A phenylalanine on one of the target's helices offers its ring to the binder, with leucines and glutamates close by. The target is a DJ-1/PfpI family protein from Actinomycetes, possibly a single domain of it, and the binder is a helical minibinder of 63 residues. Every structure and binding outcome here is predicted by computation, and none is measured.

Target sequence: MRIDIVVFDGFDELDVFGPFEVLSIAGFDVRLVAVERPGRVTSMRGVELRVPDVLGPADGVIVPGGGWLNRAAEGAWAQAQRGELAAKLSALAPSTRWMASVCTGALLLAAAGLLTGRRATTNRHAYDELRGYDVTVLDERVVDDGDRVTAGALTAGLDLGLWLTERELGAGTADQVAATIEYARTPSR

Starting design: SEIEEIQKEFIKELKEMLKEIKNADLSDEEEDEYQQELIRLAVRFAVKINNAEYELYKKKKQQ

This is the structural model for those sequences.
Amino acid sequence: MRIDIVVFDGFDELDVFGPFEVLSIAGFDVRLVAVERPGRVTSMRGVELRVPDVLGPADGVIVPGGGWLNRAAEGAWAQAQRGELAAKLSALAPSTRWMASVCTGALLLAAAGLLTGRRATTNRHAYDELRGYDVTVLDERVVDDGDRVTAGALTAGLDLGLWLTERELGAGTADQVAATIEYARTPSR
Amino acid sequence: SEIEEIQKEFIKELKEMLKEIKNADLSDEEEDEYQQELIRLAVRFAVKINNAEYELYKKKKQQ
Repeated sequence: MRIDIVVFDGFDELDVFGPFEVLSIAGFDVRLVAVERPGRVTSMRGVELRVPDVLGPADGVIVPGGGWLNRAAEGAWAQAQRGELAAKLSALAPSTRWMASVCTGALLLAAAGLLTGRRATTNRHAYDELRGYDVTVLDERVVDDGDRVTAGALTAGLDLGLWLTERELGAGTADQVAATIEYARTPSR
Repeated sequence: SEIEEIQKEFIKELKEMLKEIKNADLSDEEEDEYQQELIRLAVRFAVKINNAEYELYKKKKQQ
């Protein structure tokens, strides 16, 4: 199963690196992909990545947040204003098994029209904005709405990765990954 | 809070590693290795934050 994790200038490191590591350990074909063209992408805190791959056909797509709440010049808000990422996500959605988000990445999915009428979550400080897209917003770490799976902020990218691992490969594999990274799972669902 | 302190440590260690990378004339292979170290650093701190949150959850359950 191929999973593309989108990166753009201003991405939140934890939103990307959390699910990347979990899903890679689980044995998925995980790739960091740029929005429009290969090149260097710089995170919100200055991590520069060489990203040779570009967002394209994949079995799953994960969209991170970063820089939405403060309307940063680089980040998820800026990507929504440019529109190219939302257009690509909308075009790719019919051929993917699922699309997922971490943090304010949910607002990028919403801007692409991919969360209309769905149950979802995001960063708690963006709940009202997400509701404005005709989304039923739930106060949960991970909301699984079938082919849309959304996670909250901070460490929720790890929870998203473990959720997807459990869903695709089973609870035993998810438990092994959690043990490998020494992750203490909070009992709630 | 403990979680805020862990976040400050993460930012500090991240900045230190980025300084090392910026000052080095790295091959493509060396850049890939540092990218993996940055990913592992980020995951270690995300796990620390989650585990601190889980300990707080356990304390609330015991009350």

That phenylalanine is the target's F17. The binder's second helix lies across it, reaching the target's R40 and R50 at one end and a loop around Y183 at the other. Each round tests a mutation on the best design so far.

## Round 1: Y54I

Q: The binder's Y54 rests against the target's A184 and T186. Would Y54I hurt how this binder sticks?

A: No, it likely has no real effect. Isoleucine touches the same loop residues, which suggests that they need no aromatic partner. The starting design stays.

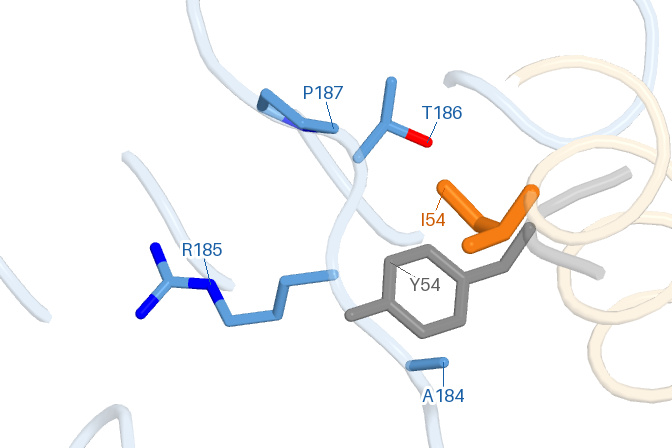
Y54I beside the target's A184, R185 and T186, with the old side chain gray, the new one orange and target residues blue. The close-ups each come from a single predicted structure, whose polar contacts are dashed; the description keeps to bonds found in a majority of the models.

## Round 2: A42F

Q: The binder's A42 touches only the target's F17. Is the interaction likely to be reinforced by A42F?

A: Yes, it is predicted to be greatly reinforced. The new ring meets the target's E13, L14, F17 and V47. The binder's F45 now touches the target's L14, while its F10 lets go of that residue. Phenylalanine probably fills a largely hydrophobic hollow that alanine's methyl group leaves empty. A42F is carried forward.

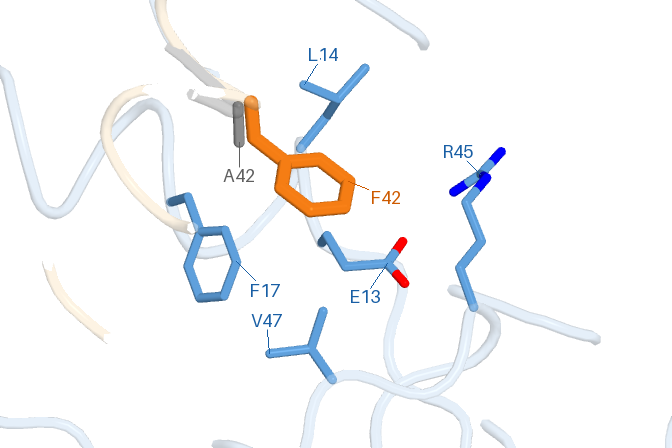
A42F among the target's E13, L14, F17, R45 and V47.

## Round 3: E31R

Q: The binder's E31 forms salt bridges with the target's R40 and R50. What happens to binding if we go with E31R?

A: Nothing really; predicted binding is roughly unchanged. The bridges disappear, and the new arginine sits near the like charge of the target's R40. Perhaps water screens these charges, although the contacts alone don't explain the tolerance. E31 stays.

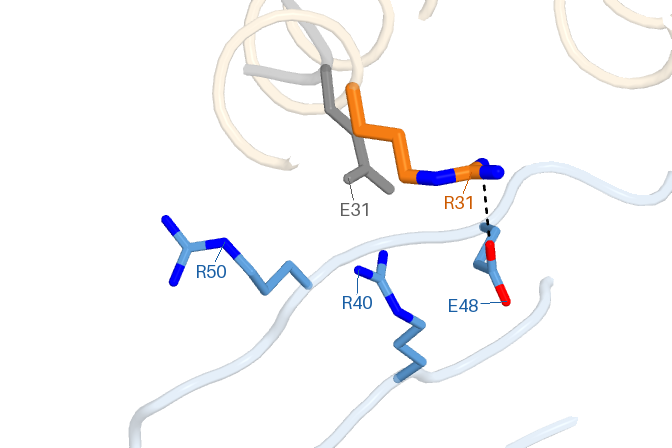
E31R near the target's R40, E48 and R50.

## Round 4: F42Y

Q: The binder's F42 nestles among the target's E13, L14, F17 and V47. Does F42Y reduce how well the binder holds on?

A: No, the modelled hold is about the same. Tyrosine keeps those neighbours and adds a hydrogen bond to the target's E13. That bond may only repay the cost of drawing a hydroxyl out of water. F42 stays.

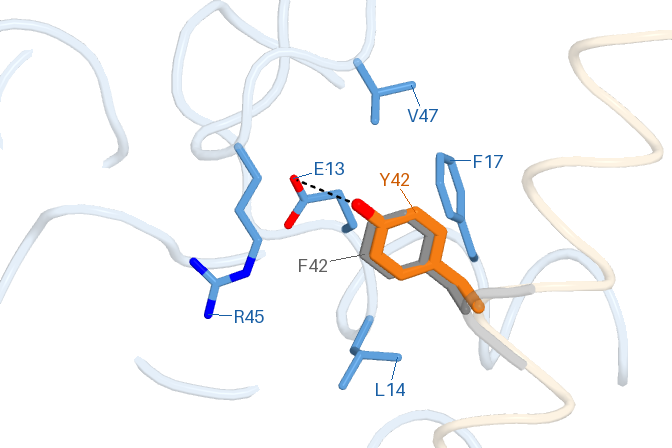
F42Y with the target's E13, L14, F17 and V47.

## Round 5: F42H

Q: F42H replaces that same binder ring, which reaches from the target's E13 and F17 to its L14 and V47. Which binds more strongly, the variant or the best design so far?

A: The best design so far is predicted to bind more strongly. Histidine still touches the target's E13 and F17 but loses its L14 and V47. A smaller, more polar ring probably covers the hydrophobic surface less well than phenylalanine or tyrosine does. F42 stays.

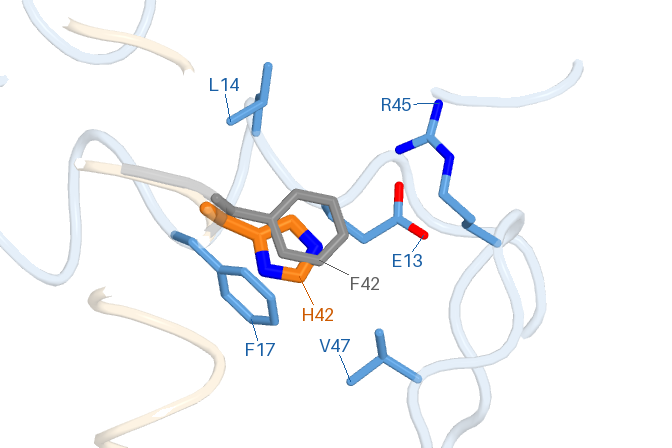
F42H beside the target's E13, L14, F17 and V47.

## Round 6: F42M

Q: How would you describe the impact of F42M, again replacing the binder ring that lies against the target's L14, F17 and their neighbours?

A: Strongly negative, most likely. The model finds no reliable placement for this binder, so there are no new contacts to read. Methionine is hydrophobic but flexible, and the series suggests that this spot favors a broad, rigid ring. F42 stays.

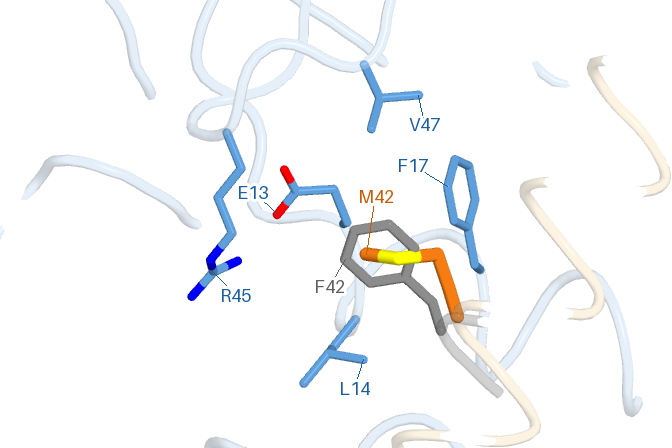
F42M with the target's E13, L14, F17, R45 and V47.

## Round 7: R40K

Q: The binder's own R40 only grazes the target's E21. Would R40K hurt binding?

A: No, little effect is expected. Lysine keeps the positive charge and brushes the same glutamate just as lightly, so the interface probably sees little difference. The arginine stays.

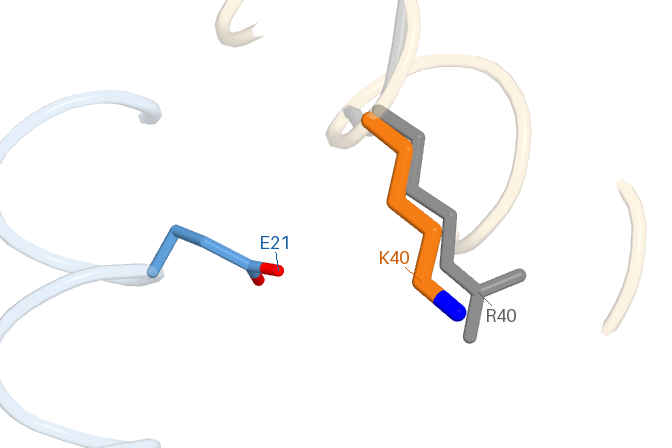
The binder's R40K near the target's E21.

## Round 8: E53Q

Q: The binder's E53 has no lasting contact with the target. Is the interaction likely to be strengthened by E53Q?

A: No, it is likely left as is. Glutamine removes a negative charge and just brushes the target's L154, apparently too lightly to matter. E53 stays.

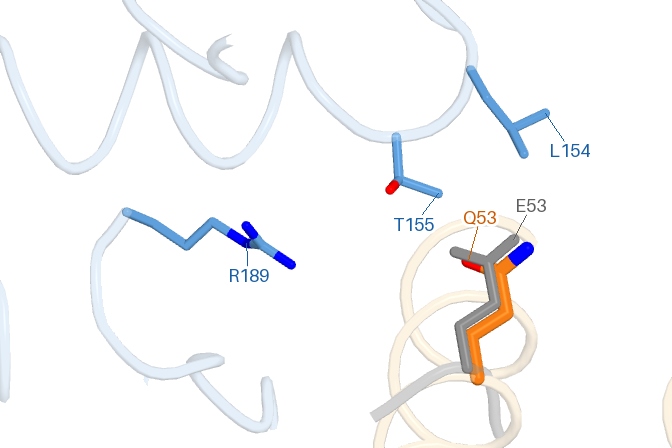
E53Q near the target's L154, T155 and R189.

## Round 9: N51H

Q: The binder's N51 hydrogen-bonds to the backbone of the target's E182 and A184, and also leans on A184. What happens to binding with N51H?

A: Very little, according to the prediction. Histidine makes no persistent contact with the target, and the binder's N50 and Y54 also lose their contacts with the target's A184. The contacts don't explain why this costs so little. N51 stays.

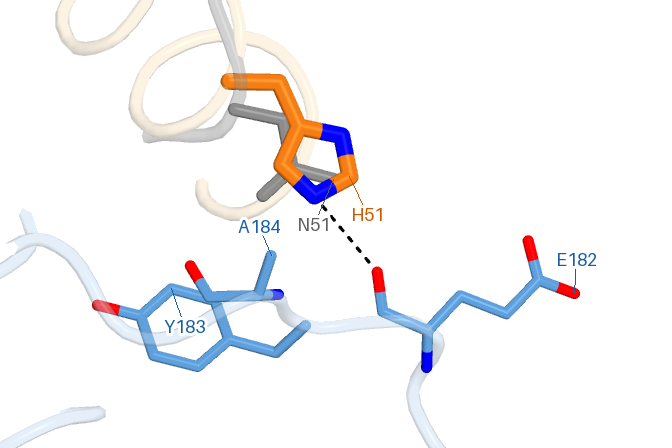
N51H beside the target's E182, Y183 and A184.

## Round 10: K12R

Q: The binder's K12, on its first helix, makes no regular contact with the target. Does K12R loosen the binder's hold?

A: No, the computed hold is unaffected. Arginine also stays clear of the target, and exchanging positive side chains away from the interface would be expected to do little. K12 stays.

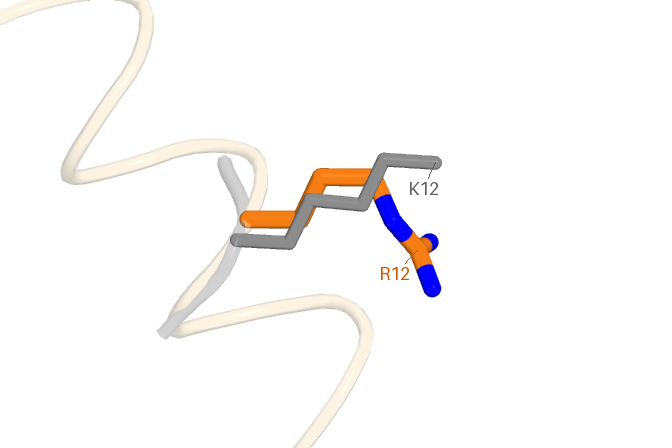
K12R, with no target residue close enough to be drawn.

## Round 11: V47A

Q: The binder's V47 sits against the target's I181 and Y183. Set V47A against the best design so far: which binds more strongly?

A: Neither; they look equivalent in the model. Alanine keeps the target's Y183 but loses I181. The binder's V43 picks up I181 while leaving the target's F17, and the binder's Q36 gains a hydrogen bond to the target's E21. These adjustments may offset the smaller side chain. The valine stays.

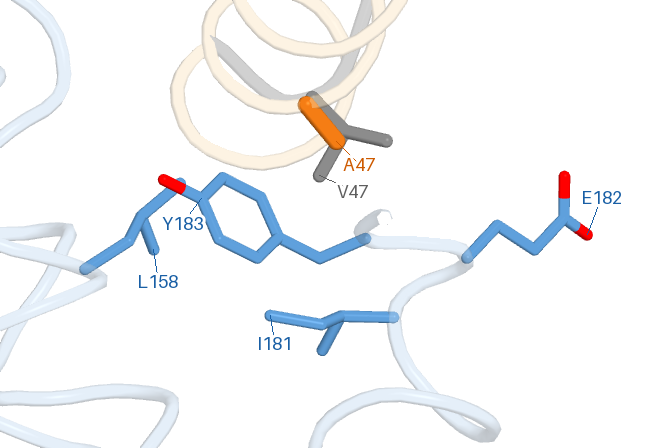
The binder's V47A near the target's L158, I181 and Y183.

## Round 12: F45Y

Q: The binder's F45 lies against the target's L14. How would you describe the impact of F45Y on binding?

A: Negligible, most likely. Tyrosine meets the same leucine, presumably through its ring, and the hydroxyl finds no partner on the target. F45 stays.

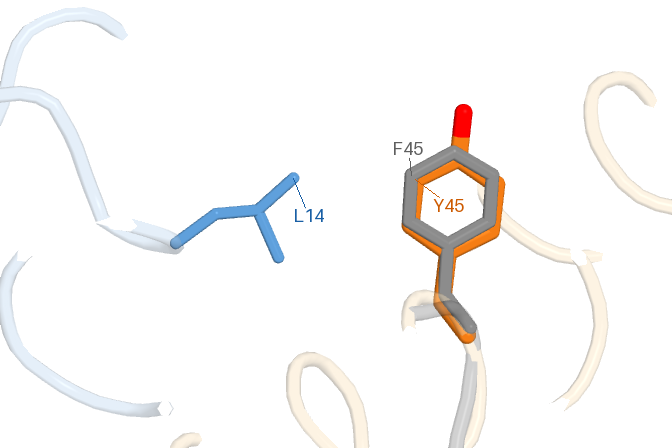
F45Y next to the target's L14.

## Round 13: I49H

Q: The binder's I49 touches the target's T155. Would I49H hurt how the binder sticks?

A: No, the prediction shows no real effect. Histidine only skims the target's L154 and T155, so close hydrophobic contact here seems to contribute little. I49 stays.

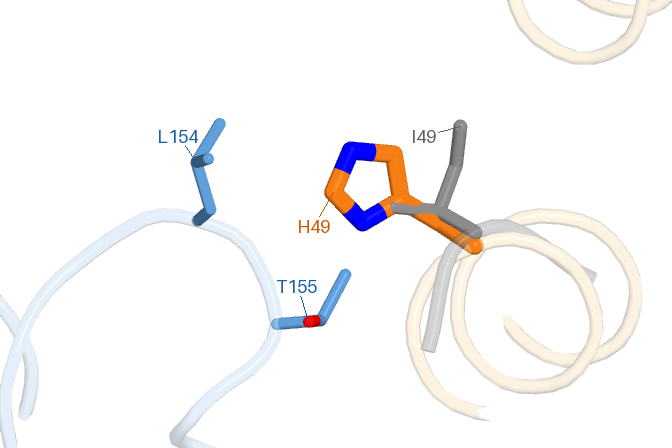
I49H beside the target's L154 and T155.

## Round 14: Y54I

Q: With A42F now in place, the binder's Y54 still rests on the target's A184 and T186. Is the interaction likely to be reinforced by Y54I in this setting?

A: No, it is again likely left as is. Isoleucine keeps the same partners, supporting the idea that either side chain can cover this stretch of loop. Y54 stays.

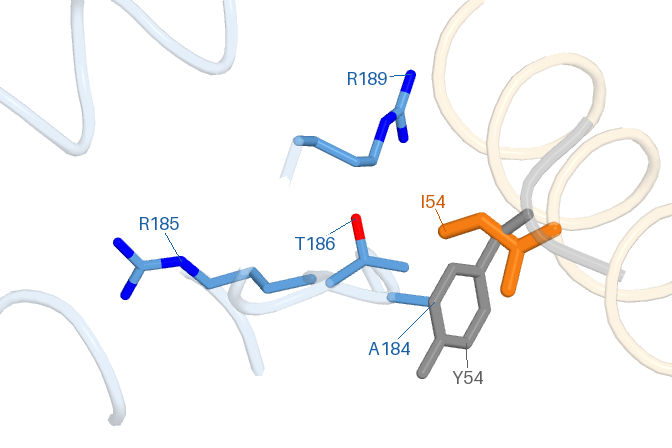
Y54I alongside the target's A184, R185, T186 and R189.

## Round 15: I39Y

Q: The binder's I39 fits against the target's F17 and F20. What happens to binding if we go with I39Y?

A: Predicted binding gets much weaker. Tyrosine still touches both rings and reaches the target's L32 too, while the binder's V43 loses the target's F17. That loss also occurs in neutral rounds, so the contacts don't explain the drop. The longer side chain may crowd the site or bury its hydroxyl without a partner. I39 stays.

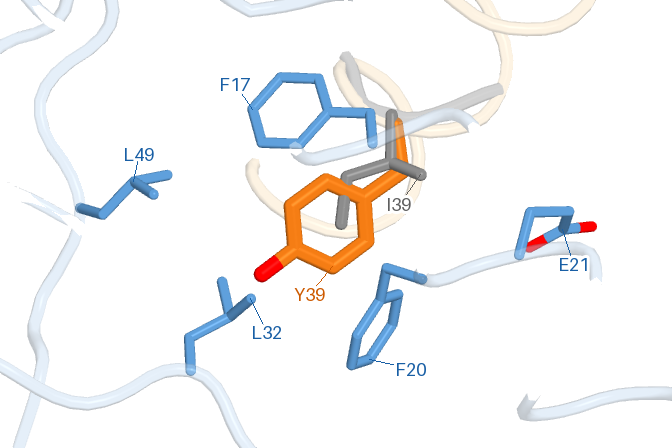
I39Y among the target's F17, F20, E21, L32 and L49.

## Round 16: N51M

Q: The binder's N51 hydrogen-bonds to the target's backbone at E182 and A184. Does N51M reduce how well the binder holds on?

A: Yes, the predicted hold is reduced. Methionine cannot reproduce those bonds and makes only glancing contact with the target's E182. Histidine loses the bonds without a penalty, however, so their absence cannot be the whole reason. A long, nonpolar side chain may suit this polar stretch of backbone poorly. N51 stays.

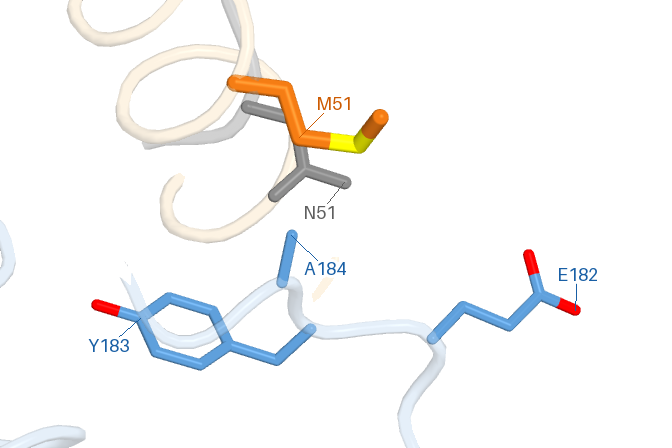
N51M near the target's E182, Y183 and A184.

## Round 17: Q35I

Q: The binder's Q35 lies against the target's L49. Rank Q35I against the best design so far: which binds more strongly?

A: The variant appears stronger in the prediction. Isoleucine touches the same leucine, and the binder's V43 slips off the target's F17. With no new partner gained, the likely reason is chemical fit: a branched hydrocarbon suits leucine better than a polar amide does. Q35I is carried forward.

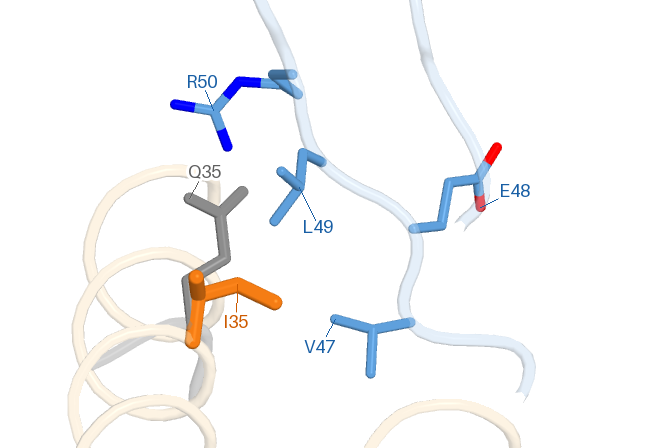
Q35I beside the target's V47, E48, L49 and R50.

## What this target wants

The best design overall is A42F+Q35I, which has a confidently modelled interface and is predicted to bind far better than the start.

Final design: SEIEEIQKEFIKELKEMLKEIKNADLSDEEEDEYIQELIRLFVRFAVKINNAEYELYKKKKQQ

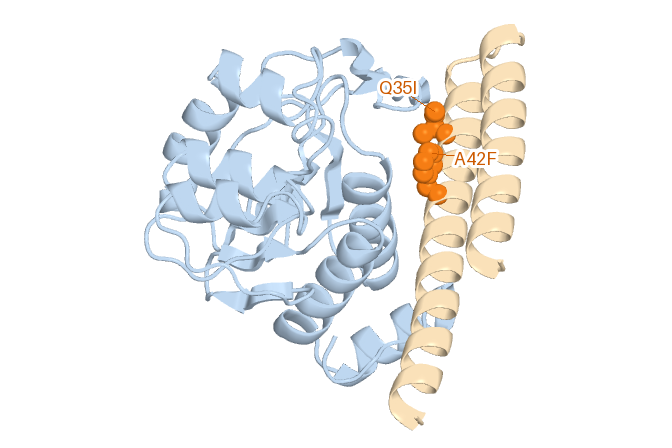
The final complex, with the target pale blue, the binder pale orange and the side chains that differ from the start as orange spheres.

The predictions favor a hydrophobic centre built on binder positions 35, 39 and 42. Position 42 wants phenylalanine or tyrosine, spanning the target's E13, L14, F17 and V47. At 39, isoleucine suits the target's F17 and F20, and at 35 it is preferred to glutamine against the target's L49.

Toward the target's loop, the binder's N50 and N51 supply hydrogen bonds in the model. N50 is untested, and position 51 accepts asparagine or histidine. At the other end, the binder's D28, E31 and D32 pair with target arginines, though reversing the charge at 31 makes little predicted difference. Binder positions 12, 40, 45, 47, 49, 53 and 54 also tolerate the substitutions tried.

The predictions argue most strongly against methionine at binder position 42 and tyrosine at 39, and also against alanine or histidine at 42 and methionine at 51. They favor side chains whose shape and polarity match the target surface, since an extra contact or hydrogen bond does not by itself improve the modelled binding.